The target is a putative pterin-4-alpha-carbinolamine dehydratase from Actinomycetes.

Target sequence: MSEWTREGEELRRTITAPDFPTAIRIVDEIAVKAEEMNHHPDIDIRWRTLHLVLTTHDTGGLTDLDHRLAAIIDDIAAKHGA

Starting minibinder: WIRIRMEDGIMVFEFSDDYSPEEVARILRRLLRSIVERTGRPAAPARLRFRGRTYTAVFADDELTITQ

Predicted starting complex, target first:
């Protein structure tokens, strides 16, 4: 059900795209949403695999912003067949 | 690999040495352009870390400028 794993004060997800251009397109859309919300994940791109981390540094933990961005990222990944 | 994160309110892009300077510029331009186009406002200056150096990256007027 949830694609995200809670690890202490962080939510983590791995997304594997069909190919590298699609992985970059996913990052591109995530970046736009992150800017609109002024809330950004850490993104590590290894070929076509994305490792994502969400947390709210100001609180040292998870907030509603983390959960909202996680849901947005899930929709983006689904749209691109990941 | 490529890493993207926020540090002190600044978006930081880091590329491994496996990428050429041309590939770094192309990918960085794409990501910053999408932010400007979709938000309708200029991107704040970003930071680029590549091959042991740190640069300021600014995307404005459809042009990427990278300075140290």
């Amino acid at each position: 059900m949830s694609e995200w794993t809670r690890e202490g004060e962080e939510l983590r997800r791995t997304i594997t795209a069909p190919d590298f251009p699609t992985a970059i397109r996913i990052v591109d859309e995530i970046a736009v949403k992150a800017e609109e919300m002024n809330h950004h994940p850490d993104i590590d791109i290894r070929w076509r695999t994305l490792h994502l981390v969400l947390t709210t540094h100001d609180t040292g933990g998870l907030t509603d912003l983390d959960h909202r961005l996680a849901a947005i990222i899930d929709d983006i990944a689904a749209k691109h067949g990941a | 690999w490529i890493r993207i994160r926020m540090e002190d309110g600044i978006m930081v892009f880091e590329f491994s040495d496996d990428y050429s300077p041309e590939e770094v510029a192309r990918i960085l331009r794409r990501l910053l352009r999408s932010i400007v186009e979709r938000t309708g406002r200029p991107a704040a200056p970003a930071r680029l870390r590549f091959r042991g150096r740190t640069y300021t990256a600014v995307f404005a007027d459809d042009e990427l400028t990278i300075t140290q």

Every structure and binding outcome here is computed; none comes from an experiment.

Round 1 pairs p.Asp18Glu with p.Arg30Gln. The binder's loop residue Asp18 makes no lasting target contact, while Arg30, in its helix, lies against target Ile24 and forms a salt bridge with target Asp28. Carrying both substitutions, the binder is predicted to attach more firmly, and it becomes the reference, the design that edits are made on and compared with. Glu18 stays uninvolved, and Gln30 only grazes Ile24 and Asp28. Removing a positive charge near target Arg25 may help, though neither substitution is tested alone.

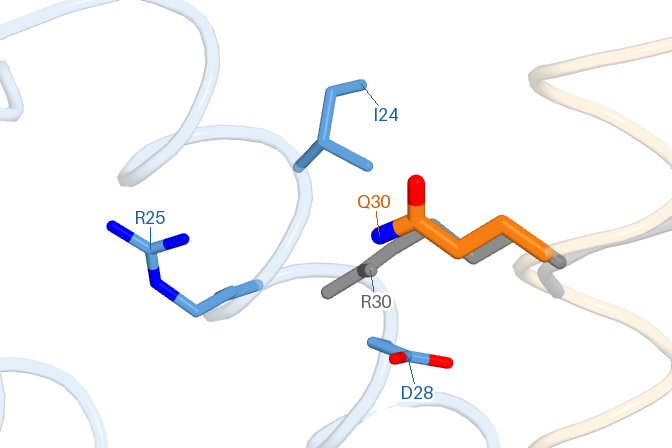
The p.Arg30Gln site, with the old side chain gray, the new one orange, and target Ile24, Arg25 and Asp28 blue. Dashes in these pictures mark polar contacts in a single prediction; the text counts only contacts that most of the models share.

Round 2 makes p.Ile4Val in the binder's first strand, where Ile4 shares a backbone hydrogen bond with target Ile43. The mutant is expected to bind less avidly than the reference. Val4 keeps that bond, so the cost probably lies in a shorter side chain filling the space less well.

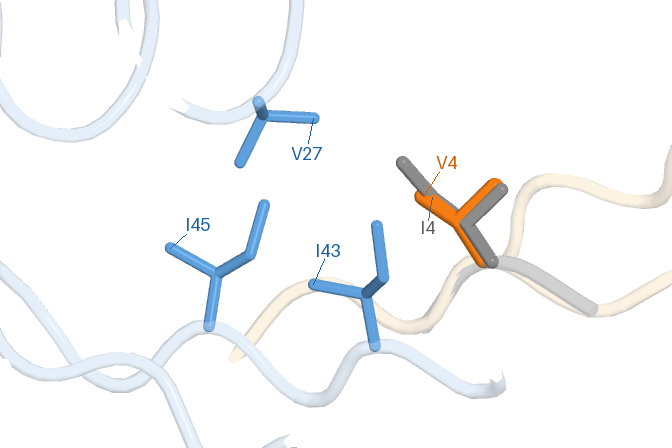
The p.Ile4Val site with target Val27, Ile43 and Ile45.

Round 3 tries p.Arg3Trp on the same strand. Arg3 forms a salt bridge with target Asp44 and sits near the like-charged target Arg46. If you make this substitution, predicted binding goes down. Trp3 still rests on Asp44 but cannot pair with its charge, a loss that apparently outweighs any relief from repulsion.

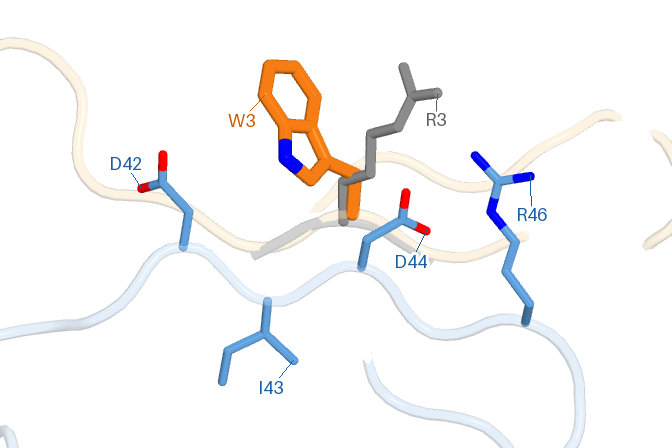
The p.Arg3Trp site with target Asp42, Ile43, Asp44 and Arg46.

Round 4 combines p.Arg3His and p.Met6Arg, changing first-strand residues that contact target Asp44 and His40, respectively. The variant is modelled to associate about as readily as the reference and is not kept. His3 touches Asp44 without the salt bridge, Arg6 hydrogen-bonds to target Asn38 and His40, and binder Met11 shifts from target Glu35 to His40. The gains and losses may cancel.

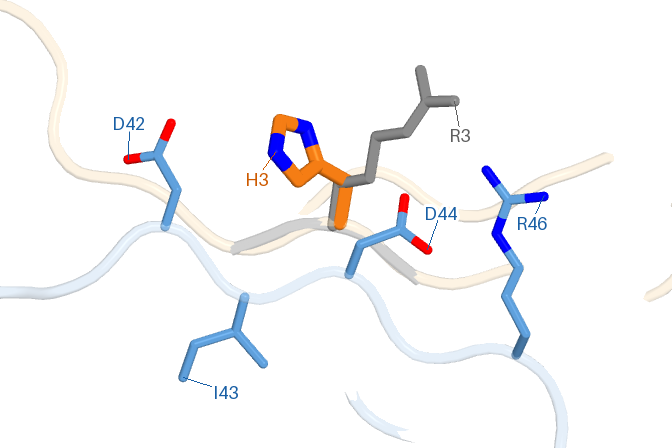
The p.Arg3His site with target Asp42, Ile43, Asp44 and Arg46.

For round 5, consider p.Ile4Arg, at the strand position whose backbone pairs with target Ile43. Relative to the reference, predicted affinity is sharply lowered. No reliable bound arrangement emerges, so there are no new contacts to read. A long, charged side chain plausibly fits badly where isoleucine lies near nonpolar target residues.

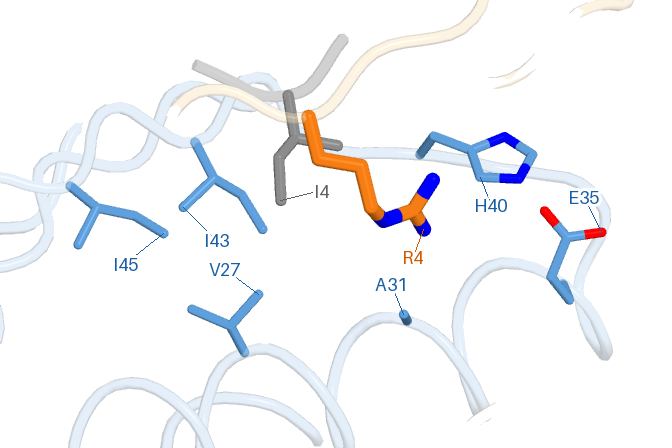
The p.Ile4Arg site with target Val27, Ala31, Glu35, His40, Ile43 and Ile45.

Round 6 makes p.Ile2Val and p.Arg5Leu in the first strand. Ile2 lies against target Ile45 and pairs with its backbone, while Arg5 only brushes target Pro41 and Asp42. Carrying both, the binder is predicted to attach far less firmly, and its placement becomes uncertain. Lost nonpolar bulk or lost charge beside an acidic strand could be responsible; the two cannot be separated here.

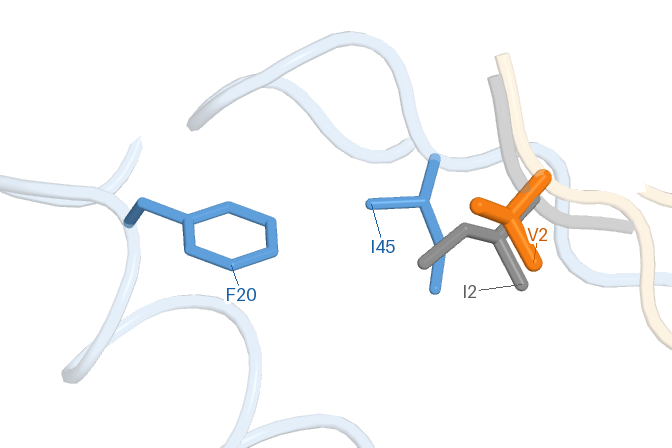
The p.Ile2Val site with target Phe20 and Ile45.

Round 7 introduces p.Met6Tyr, where the methionine leans on target His40. This mutant is expected to bind more avidly and becomes the reference. Tyr6 keeps the His40 contact, and its neighbours adjust: Ile4 now nestles against target Ile43, and Arg5 gains a salt bridge to target Asp42 and a hydrogen bond to the Ile43 backbone, although Arg3 stops resting on target Asp44. The ring may seat the whole strand better.

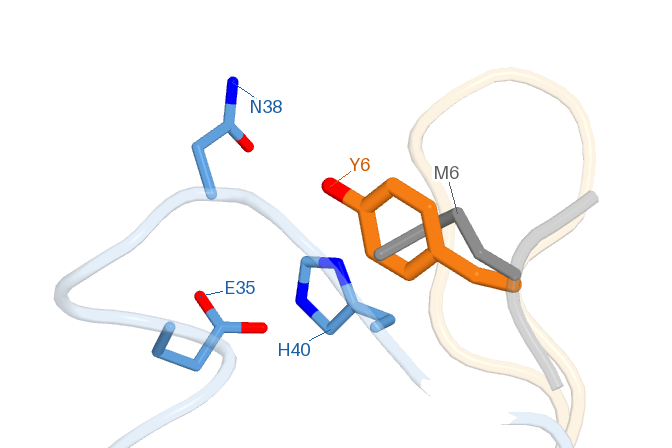
The p.Met6Tyr site with target Glu35, Asn38 and His40.

Round 8 tests p.Ser34Ala in the helix, where the serine hydrogen-bonds to target Asp28. If you make this change, predicted binding stays roughly put, and serine is retained. Ala34 touches Asp28 without the bond, and binder Met11 loses contact with target Glu35. The hydroxyl seems dispensable.

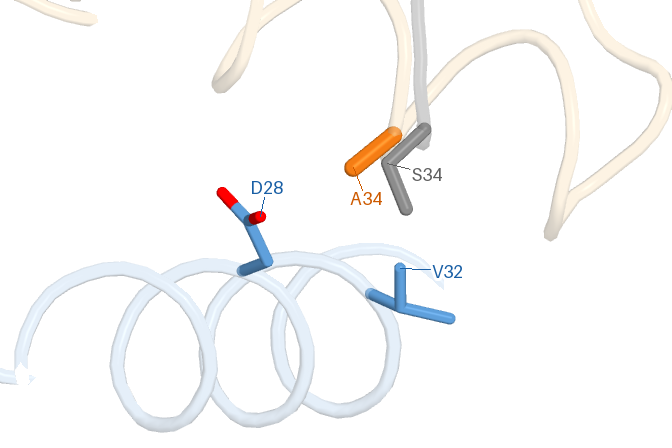
The p.Ser34Ala site with target Asp28 and Val32.

Round 9 makes p.Met11Leu in the binder's second strand, where Met11 meets target Glu35. The variant is computed to associate about as readily as the reference, which stands. Leu11 only skims target Glu35 and His40, suggesting that methionine's contact contributes little.

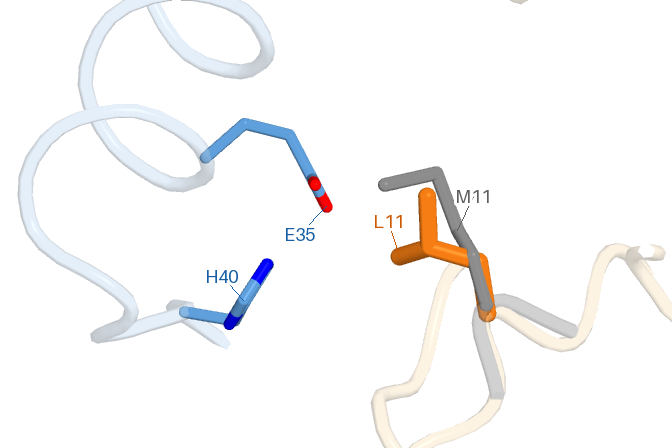
The p.Met11Leu site with target Glu35 and His40.

In round 10, consider p.Arg5His. In the reference, Arg5 forms salt bridges with target Asp42 and Asp44 and hydrogen-bonds to the backbone of target Ile43. Predicted affinity is lowered. His5 scarcely reaches Asp42, Ile4 loses its packing against Ile43, and binder Arg41 loses its hydrogen bond to the backbone of target Glu35. New hydrogen bonds from Tyr6 to target Glu35 and His40 do not compensate. Histidine probably lacks the reach and charge to engage both aspartates.

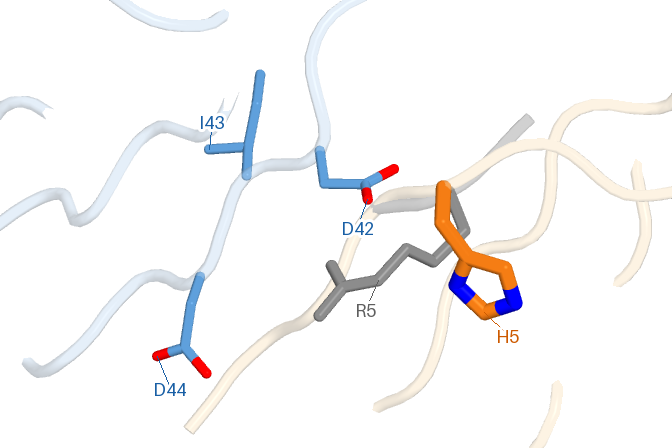
The p.Arg5His site with target Asp42, Ile43 and Asp44.

Round 11 joins p.Ile35Gln with p.Arg41Met. Ile35, in the binder's helix, sits against target Ala31 and Glu35, and Arg41, in a loop, bonds to the Glu35 backbone. With both substitutions, the binder is predicted to attach much less firmly. Gln35 makes only glancing contact, Met41 makes none that lasts, and binder Met11 loses its contact with Glu35. Either the weakened nonpolar packing or the missing hydrogen bond could explain the drop, or both together.

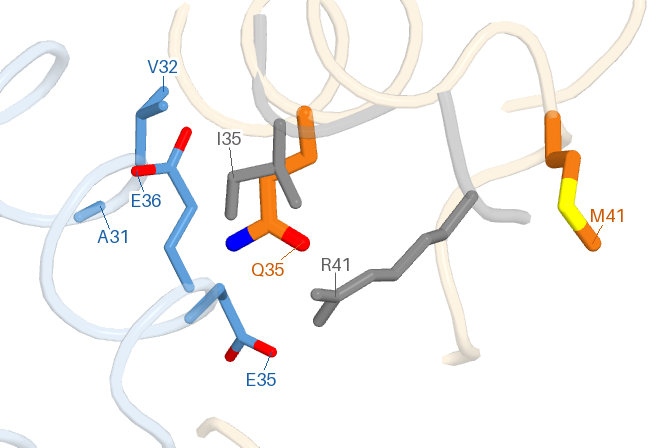
The p.Ile35Gln and p.Arg41Met sites with target Ala31, Val32, Glu35 and Glu36.

Round 12 tries p.Tyr6Leu, replacing the ring that rests on target His40. The mutant is expected to bind less avidly than the reference. Leu6 still touches His40 and Arg3 settles back onto target Asp44, but Ile4 loses its packing against target Ile43, and Arg5 loses its bonds to Ile43 and Asp44. Nonpolar character alone seems insufficient to hold the strand as tyrosine does.

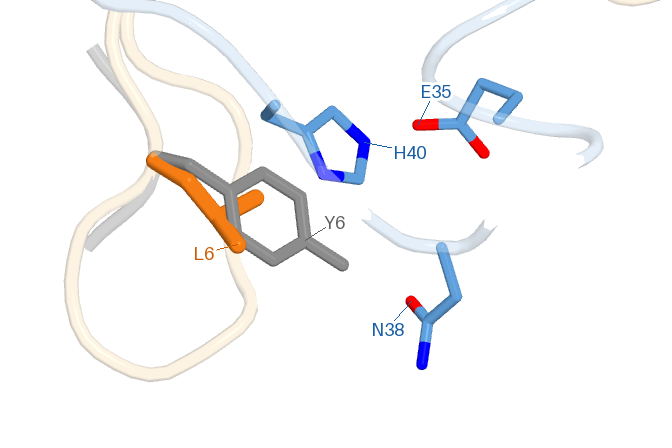
The p.Tyr6Leu site with target Glu35, Asn38 and His40.

Round 13 combines p.Tyr6Met, at the contact with target His40, and p.Thr39Leu, at a helix position that lightly touches target Val32, Glu35 and Glu36. If you make both, computed binding stays about level, and neither is carried forward. Leu39 fits against Val32 and Glu35. Met6 keeps His40, but Ile4 loses its packing against target Ile43 and Arg5 its hold on target Asp42. Since methionine trails tyrosine in round 7, leucine may be offsetting a loss.

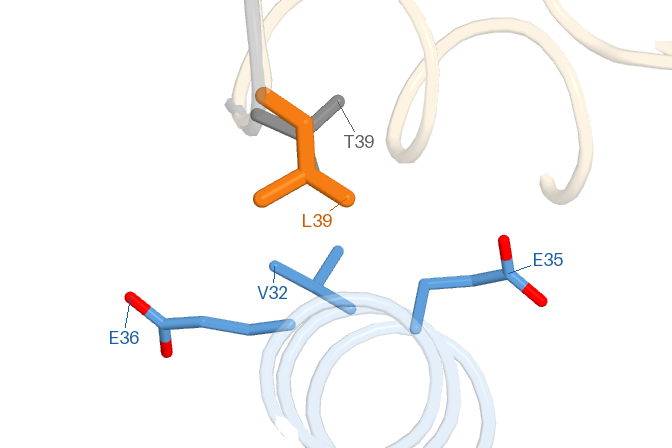
The p.Thr39Leu site with target Val32, Glu35 and Glu36.

Round 14 makes p.Met11Trp, replacing the second-strand methionine that touches target Glu35. The variant is predicted to associate far more readily and becomes the reference. Trp11 spreads across target Ala31, Ala34, Glu35 and His40 and hydrogen-bonds to Glu35, while binder Arg41 gains packing and a salt bridge with the same glutamate. The broad indole likely fills space that methionine and leucine leave open, and its NH offers a donor that their side chains lack.

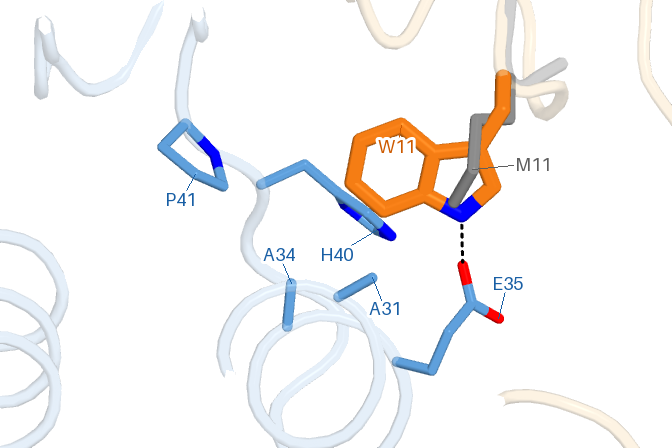
The p.Met11Trp site with target Ala31, Ala34, Glu35, His40 and Pro41.

For round 15, consider p.Tyr6Phe, which removes the hydroxyl from the ring beside target His40. Modelled affinity is neither clearly raised nor lowered, so tyrosine stays. Phe6 preserves the contact, which suggests that the ring matters more than its hydroxyl.

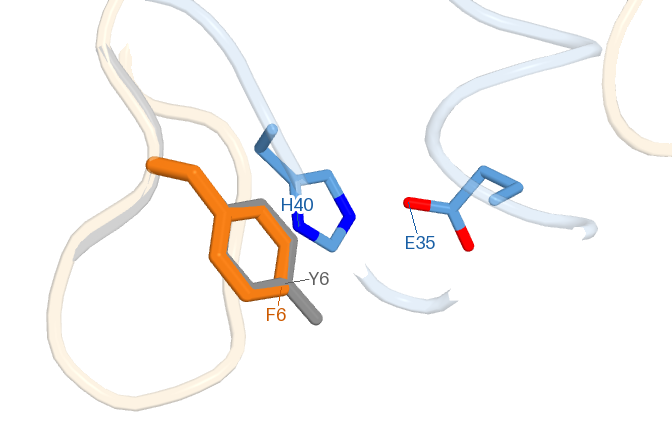
The p.Tyr6Phe site with target Glu35 and His40.

Round 16 tests p.Tyr6Thr, again replacing the ring against target His40. Carrying this substitution, the binder is predicted to attach less firmly. Thr6 still meets His40, but Ile4 loses its packing against target Ile43, and Arg5 releases target Asp42. As with leucine, the strand appears to sit less well without an aromatic side chain.

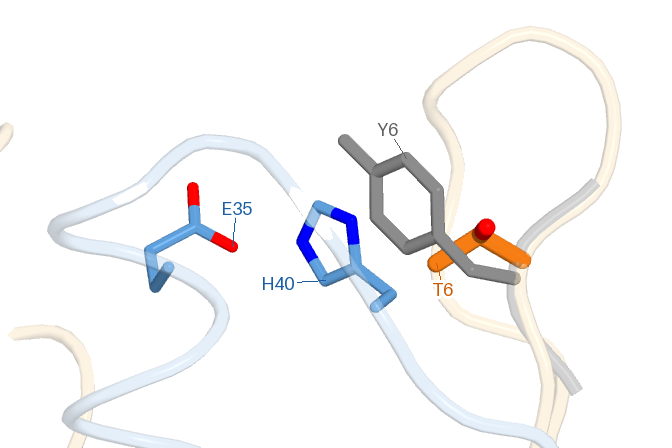
The p.Tyr6Thr site with target Glu35 and His40.

The best design overall is the round 14 reference, which carries p.Met6Tyr, p.Met11Trp, p.Asp18Glu and p.Arg30Gln. Its interface is modelled with confidence, and it is predicted to bind far better than the starting minibinder.

Final sequence: WIRIRYEDGIWVFEFSDEYSPEEVARILRQLLRSIVERTGRPAAPARLRFRGRTYTAVFADDELTITQ

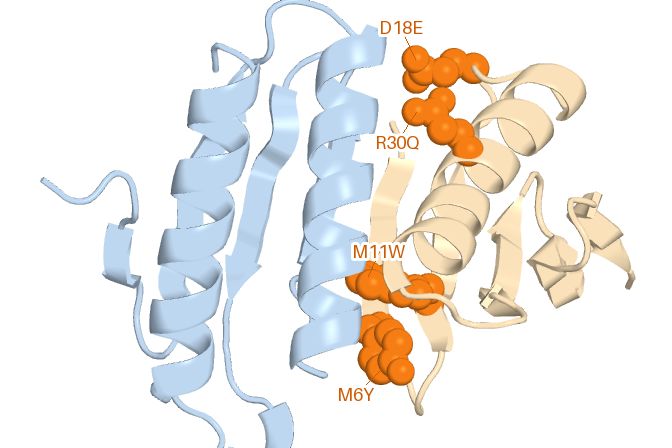
The whole final complex, with the target pale blue, the binder pale orange, and side chains that differ from the start as orange spheres.

Against this target, the predictions favor a binder strand whose positions 2 and 4 pair with the backbone of target Ile45 and Ile43. Isoleucine serves at both, although only position 4 is tested alone. They also favor arginine at binder position 5 to reach target Asp42 and Asp44, an aromatic ring at position 6 against target His40, and especially tryptophan at position 11, spanning the target helix and His40. Along the binder's helix, Ile27, Leu31 and Ile35 supply nonpolar contacts with target Phe20, Val27 and Ala31, while binder Arg41 engages target Glu35. Position 30 accepts glutamine, and position 34 either serine or alanine.

The predictions argue against valine or arginine at binder position 4, tryptophan at 3, histidine at 5, and leucine or threonine at 6. They also strongly disfavor p.Ile2Val with p.Arg5Leu, and p.Ile35Gln with p.Arg41Met, without showing which member of each pair is responsible.